A nanobody against an archaeal thioredoxin

The target was an archaeal thioredoxin: MAYKTLTPDNFTNLVNDSKVPVIIDFFADWCGPCKLMTPIFDKLSNVYDGKLNFLKLDTDAHPELAGRFSVQGIPSLIVLNNGSEVGRIVGFAPEQILKQRIDSIIKGL

The starting nanobody, numbered sequentially rather than by an antibody scheme, was: DVQLQASGGGSVQAGGSLRLSCVASQNIVPFKAMGWYRQVPGSQRERVALIYDDNTKYAGSVEGRFTISRDNAKNSIYLQMNNLKPEDSAVYYCRAMGDFSYWGQGTQVTVSS

Here is the predicted structure of the unmutated complex.
């Protein structure tokens, strides 16, 4: 799998110091739609290799870190560039739709 | 509107045991998940145990020593803490998770060498 697990301890290294934009999948273990999106997220992490770094954040394990992003529902994907949010996708979406939305967000970068 | 009451904390010597209880003001069956978290001053809350459906999950530092359990008839979850270590000293919180998330008030656990 090409995504990495985001925690408070590695946040600066994986997000703030990233040379490319990052996309963060906010999930919880009990969230059914989150589980359905995981294989799609993993596949897309290979499609965007070198262009967009894919990270996953367990919102239940790290509620204070998740709270910094005002995540109101899960799954949510949030794209950051140079440490700043540039877009988000809320809720489950099929692969084609998810790719289209990601491309739209990163096109203006 | 949901209130969670945590209890069972106290002082114990290393190697000892404690059992924490968390009682909800409402039926806990509708929640997707429940868990125990702990916090020492100056740090974020750390999840130590999670229960959802028939699944449990534990932090690596407590696995094999702590057991979360659920009693729907009493609207309660529990944390059995065995072989306690000084690094387990913290304020422990219970949490109910689903469409909304609710935190209990903390109960202090102090483990002395």
């Amino acid at each position: 799998m090409a995504y990495k697990t985001l925690t408070p301890d590695n946040f600066t290294n994986l997000v703030n110091d990233s040379k490319v934009p990052v996309i963060i999948d906010f999930f919880a273990d009990w969230c059914g739609p989150c589980k359905l999106m995981t294989p799609i997220f993993d596949k897309l992490s290979n499609v965007y290799d070198g262009k967009l770094n894919f990270l996953k954040l367990d919102t239940d394990a790290h509620p204070e870190l998740a709270g910094r992003f005002s995540v109101q529902g899960i799954p949510s994907l949030i794209v950051l560039n140079n440490g700043s949010e540039v877009g988000r996708i809320v809720g489950f979406a099929p692969e084609q739709i998810l790719k289209q939305r990601i491309d739209s967000i990163i096109k203006g970068l | 509107d949901v209130q969670l009451q945590a209890s069972g904390g106290g002082s114990v010597q290393a190697g000892g045991s404690l059992r924490l209880s968390c009682v909800a003001s409402q039926n806990i069956v509708p929640f997707k998940a429940m868990g125990w978290y702990r916090q020492v001053p100056g740090s974020q809350r750390e999840r130590v145990a999670l229960i959802y459906d028939d699944n449990t999950k534990y932090a690596g530092s407590v696995e094999g020593r702590f057991t979360i359990s659920r009693d729907n008839a009493k609207n309660s979850i529990y944390l059995q803490m065995n072989n306690l270590k000084p690094e387990d000293s913290a304020v422990y919180y219970c949490r109910a998770m689903g469409d909304f998330s609710y935190w209990g008030q903390g109960t202090q656990v102090t483990v002395s060498s």

Every structure and outcome here was predicted computationally, and nothing was measured in a laboratory.

The first variant combined K32A, Y52W and N55H, and was predicted to grip the target less firmly than the starting design. The binder's K32 (CDR1) had rested against target W30, and Y52 (CDR2) against target D29 and W30, while N55 had no steady partner. The variant could not be placed reliably, and no single substitution could be blamed.

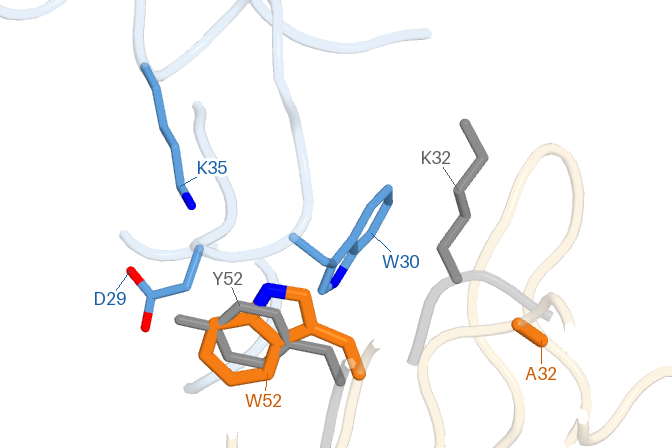
Y52W and K32A near target D29, W30 and K35, with old side chains gray, new ones orange and target residues blue. The close-ups each come from a single predicted structure, whose polar contacts are dashed; the text goes by what most predictions agree on, which may be fewer bonds.

With S101F in CDR3, the predicted interface was about as good as before. The phenylalanine reached target W30, where serine had made no steady contact. However, binder R47 lost its salt bridge to target D58 and its contact with A61, and binder M97 left target D60. Gain and losses may have cancelled, and the starting sequence remained the working design.

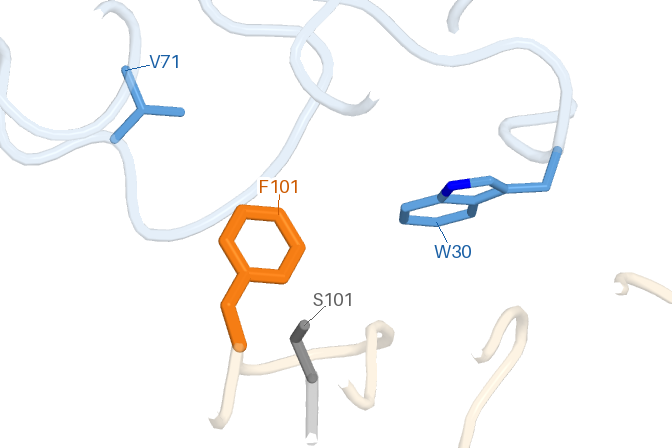
S101F near target W30 and V71.

For R95N with G98I, both in CDR3, binding probably deteriorated. R95 had formed a salt bridge with target D60, and G98 had only grazed target W30. No dependable pose emerged, but the short, neutral asparagine could not have preserved that charge pairing.

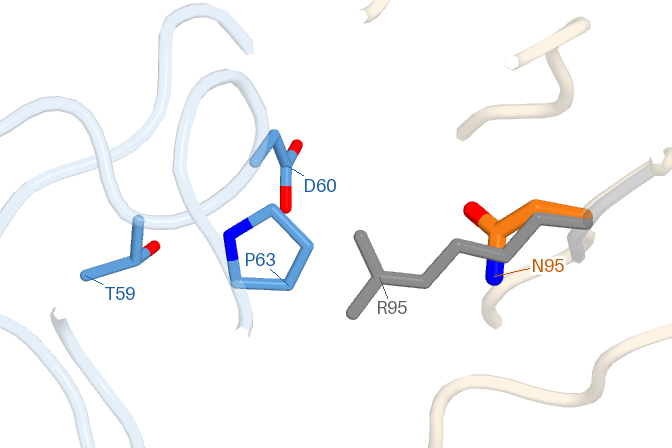
R95N near target T59, D60 and P63, with the variant laid onto the earlier pose.

The predicted affinity of K32N, Y52D and G98R together trailed that of the working design. All three positions had bordered target W30, and the new arrangement was uncertain. Polar replacements may suit an indole ring poorly, and aspartate at 52 might also have been repelled by target D29.

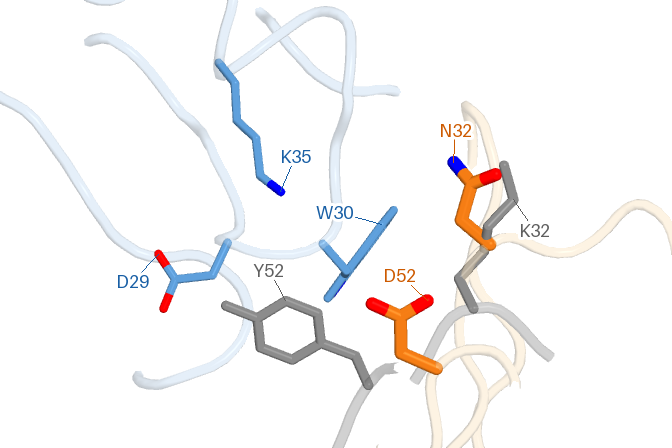
Y52D and K32N near target D29, W30 and K35.

Judged against the working design, K32I, A33K and G98Y gave diminished predicted binding. The model could not settle on a pose. Binder A33 and G98 had been small residues next to target W30, so crowding was plausible, though losing K32 could also have mattered.

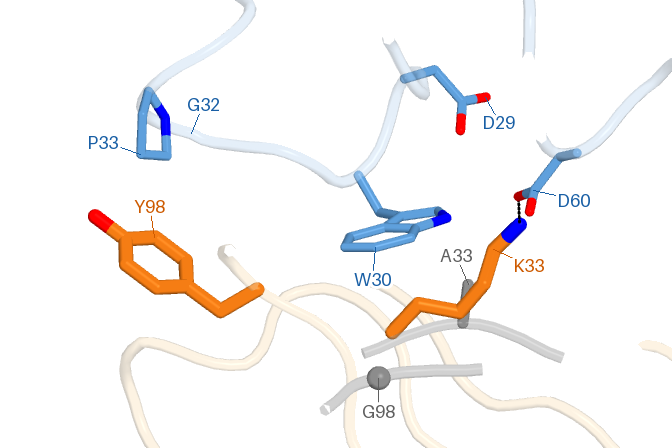
A33K and G98Y near target D29, W30 and D60.

The Y52W variant was expected to bind more avidly, and became the working design. Tryptophan touched the same target residues as tyrosine, D29 and W30, and its larger ring presumably covered them more fully. This suggested that the first variant had suffered from its other substitutions.

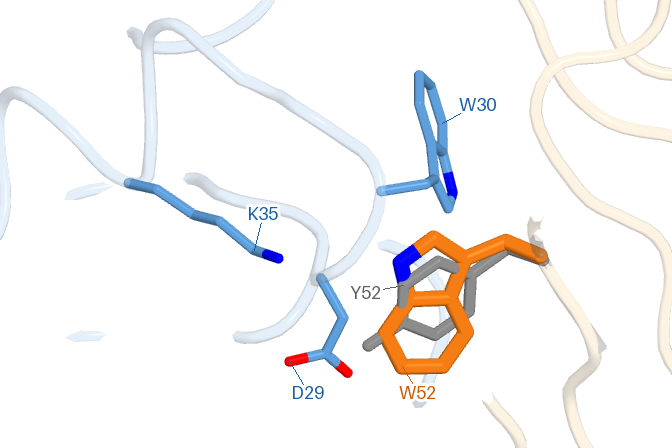
Y52W near target D29, W30 and K35.

Adding P30K, F100G and S101F yielded a binder predicted to grip more firmly still, and all three were carried forward. None of the old residues had touched the target steadily, nor did the new K30. G100, however, formed a backbone-to-backbone hydrogen bond with target Q72, and F101 lay against target W30, V71, Q72 and I74, a largely nonpolar patch suited to an aromatic ring. Since S101F alone had made little difference earlier, glycine may have helped the loop seat that ring, although the contributions were not separated.

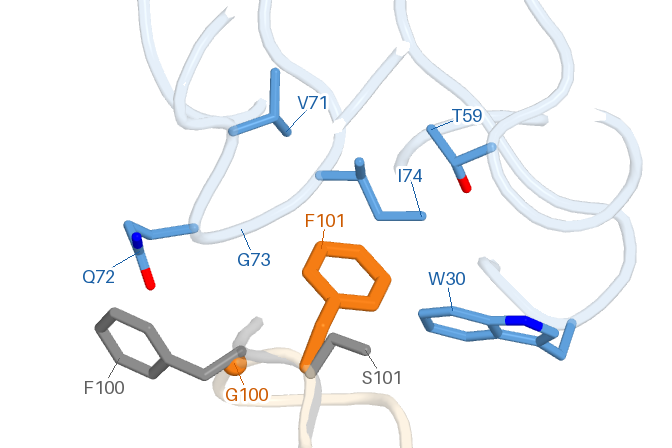
S101F and F100G near target W30, V71, Q72 and I74, with the old binder laid onto the new pose.

With R95N, G98L and G100K, the predicted interface was far poorer than the working design's. No trustworthy pose was found. The variant gave up the arginine that paired with target D60 and enlarged two glycines, one beside target W30 and one bonded to target Q72. Any of these could have unsettled CDR3.

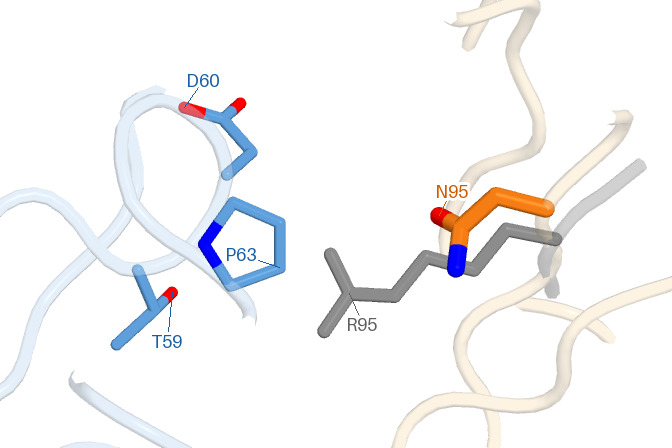
R95N near target T59, D60 and P63.

For A33S, R95K and F101Y, binding probably weakened. The binder adopted a different pose. Its residue 33 left target W30 to touch P63 and hydrogen-bond to the D60 backbone, while residue 95 switched its salt bridge from target D60 to D29. Binder Y101 left the W30 patch for target A61 and D58, hydrogen-bonding to the latter. Even conservative substitutions, taken together, could thus rearrange an interface, and the new polar bonds apparently did not compensate.

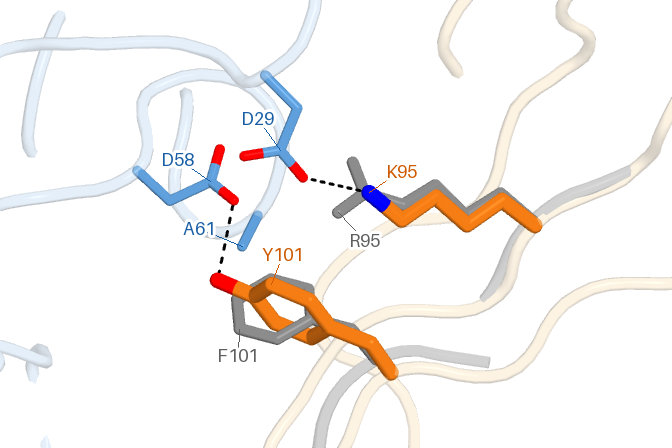
F101Y and R95K near target D29, D58 and A61, with the old binder laid onto the new pose.

The predicted affinity of R95T with M97P fell far below that of the working design. The variant's placement was unresolved. Threonine could not replace the salt bridge to target D60, while proline removed the methionine that had leaned on target W30 and may also have distorted the CDR3 backbone.

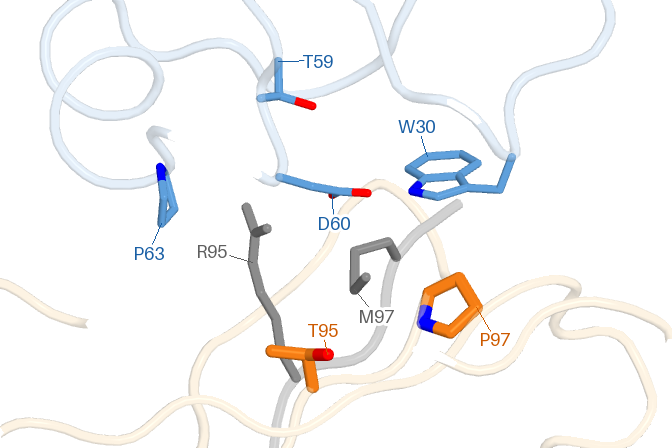
M97P and R95T near target W30 and D60, with the variant laid onto the earlier pose.

Compared with the working design, L50I and N55H in CDR2 conferred improved predicted binding, and both were kept. Isoleucine touched target D60 as leucine had, and histidine, like asparagine, had no steady partner. The contacts therefore did not explain the gain. With Y52W and N55H now both accommodated, K32A became the likeliest liability in the first variant.

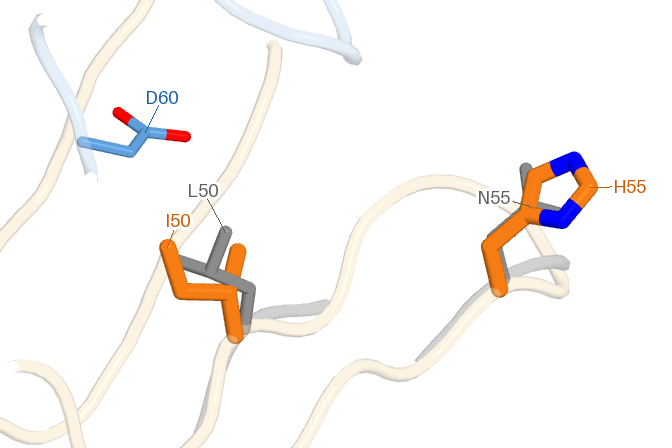
L50I and N55H with target D60.

The variant carrying A33R and F101S was expected to bind far less avidly. In the working design, binder A33 touched target W30, and F101 touched target W30, Q72 and I74. The new complex could not be modelled with confidence. Arginine may have been too large for the first site, and serine too small and polar for the second.

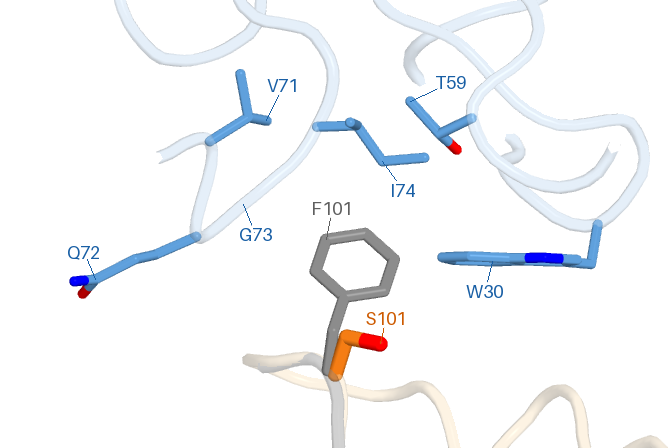
F101S near target W30, Q72 and I74, with the variant laid onto the earlier pose.

F101K alone yielded a binder predicted to grip far less firmly. It too lacked a credible pose, but here one substitution was responsible. A flexible, charged lysine was probably a poor replacement for a flat, nonpolar ring against target W30 and I74.

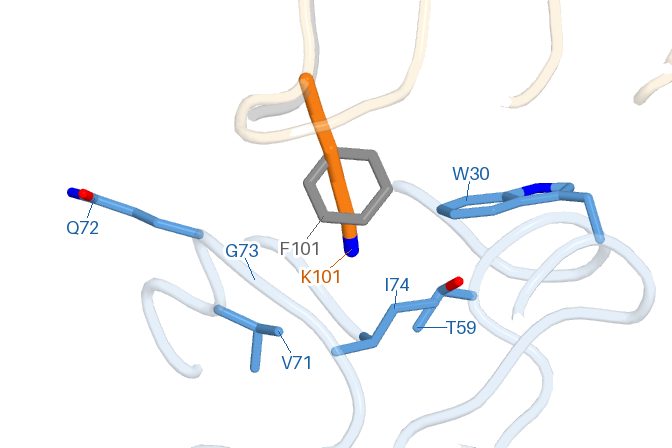
F101K near target W30, Q72 and I74, with the variant laid onto the earlier pose.

With K32N, W52Y and F101L, the predicted interface was much worse. All three original side chains had touched target W30, and the variant's position was left in doubt. Leucine kept position 101 hydrophobic, but the accompanying changes, including reversal of the helpful Y52W, prevented any judgment of leucine itself.

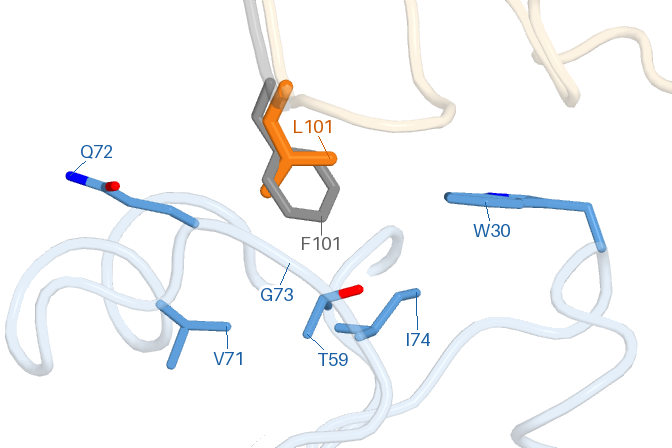
F101L near target W30, Q72 and I74.

For G100Y, binding probably deteriorated sharply. By this stage G100 only brushed target Q72, and tyrosine did no more, while the neighbouring binder F101 lost its contact with Q72. That small change hardly accounted for so large a drop. Glycine may have allowed a loop shape that residues with side chains adopt less easily.

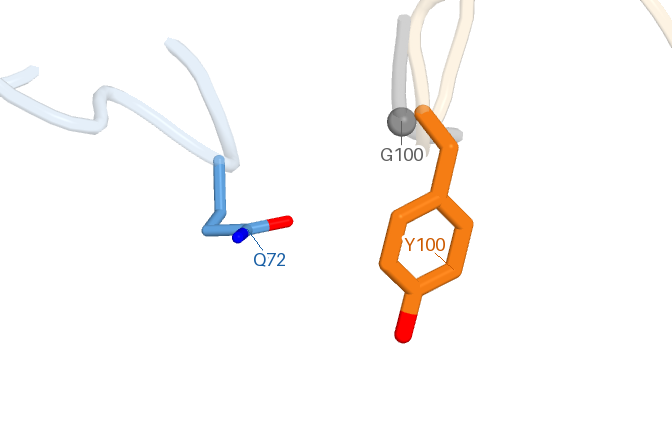
G100Y near target Q72.

The predicted affinity of G98Y with G100M lagged far behind the working design's. Tyrosine lost the faint contact that G98 had with target W30, and methionine merely skimmed target Q72. The added bulk bought no new contact, and the result again fitted a CDR3 that relied on glycine for its shape.

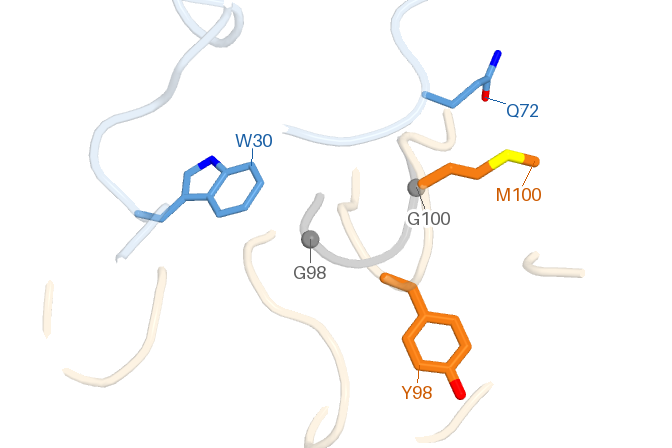
G100M and G98Y near target W30 and Q72.

The best design overall carried P30K, L50I, Y52W, N55H, F100G and S101F. It was predicted to bind far better than the start, with moderate confidence in its modelled interface.

Its sequence was: DVQLQASGGGSVQAGGSLRLSCVASQNIVKFKAMGWYRQVPGSQRERVAIIWDDHTKYAGSVEGRFTISRDNAKNSIYLQMNNLKPEDSAVYYCRAMGDGFYWGQGTQVTVSS

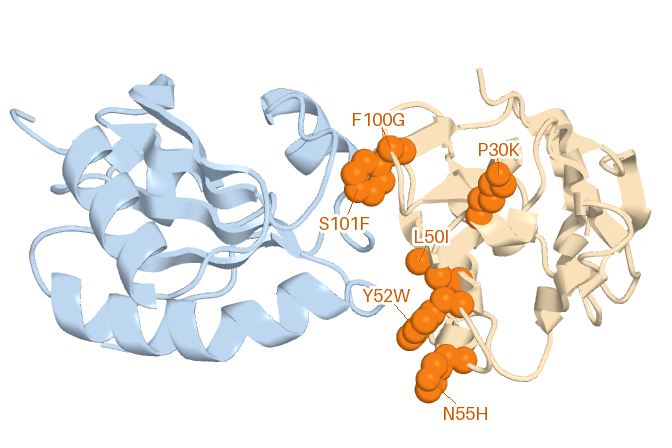
The final complex, with the target pale blue, the binder pale orange and side chains that differ from the start as orange spheres.

The predictions favored a binder that surrounded target W30, using K32, A33, W52, M97 and F101. Tryptophan was preferred to tyrosine at 52, and phenylalanine at 101 also reached target Q72 and I74. They favored positive charges facing the target's acidic residues, with binder K57 paired to D29, R47 to D58, R45 to E64 and R95 to D60. Binder R95 also hydrogen-bonded to the backbone of target T59, and I50 touched target D60. In the framework, Y37 bonded to the target's D60 backbone and joined W103 against target P63, while Q44 touched target E64. These framework residues and K57 were never varied, so their importance was inferred from contacts alone.

The clearest things to avoid in the final design were lysine at 101 and tyrosine at 100, each predicted to be very costly alone, with glycine the favored residue at 100. Every variant that replaced K32, A33, R95, M97 or G98 also fared worse, but always with other substitutions present. More tentatively, then, the predictions favored keeping lysine at 32, arginine at 95, methionine at 97 and small residues at 33 and 98.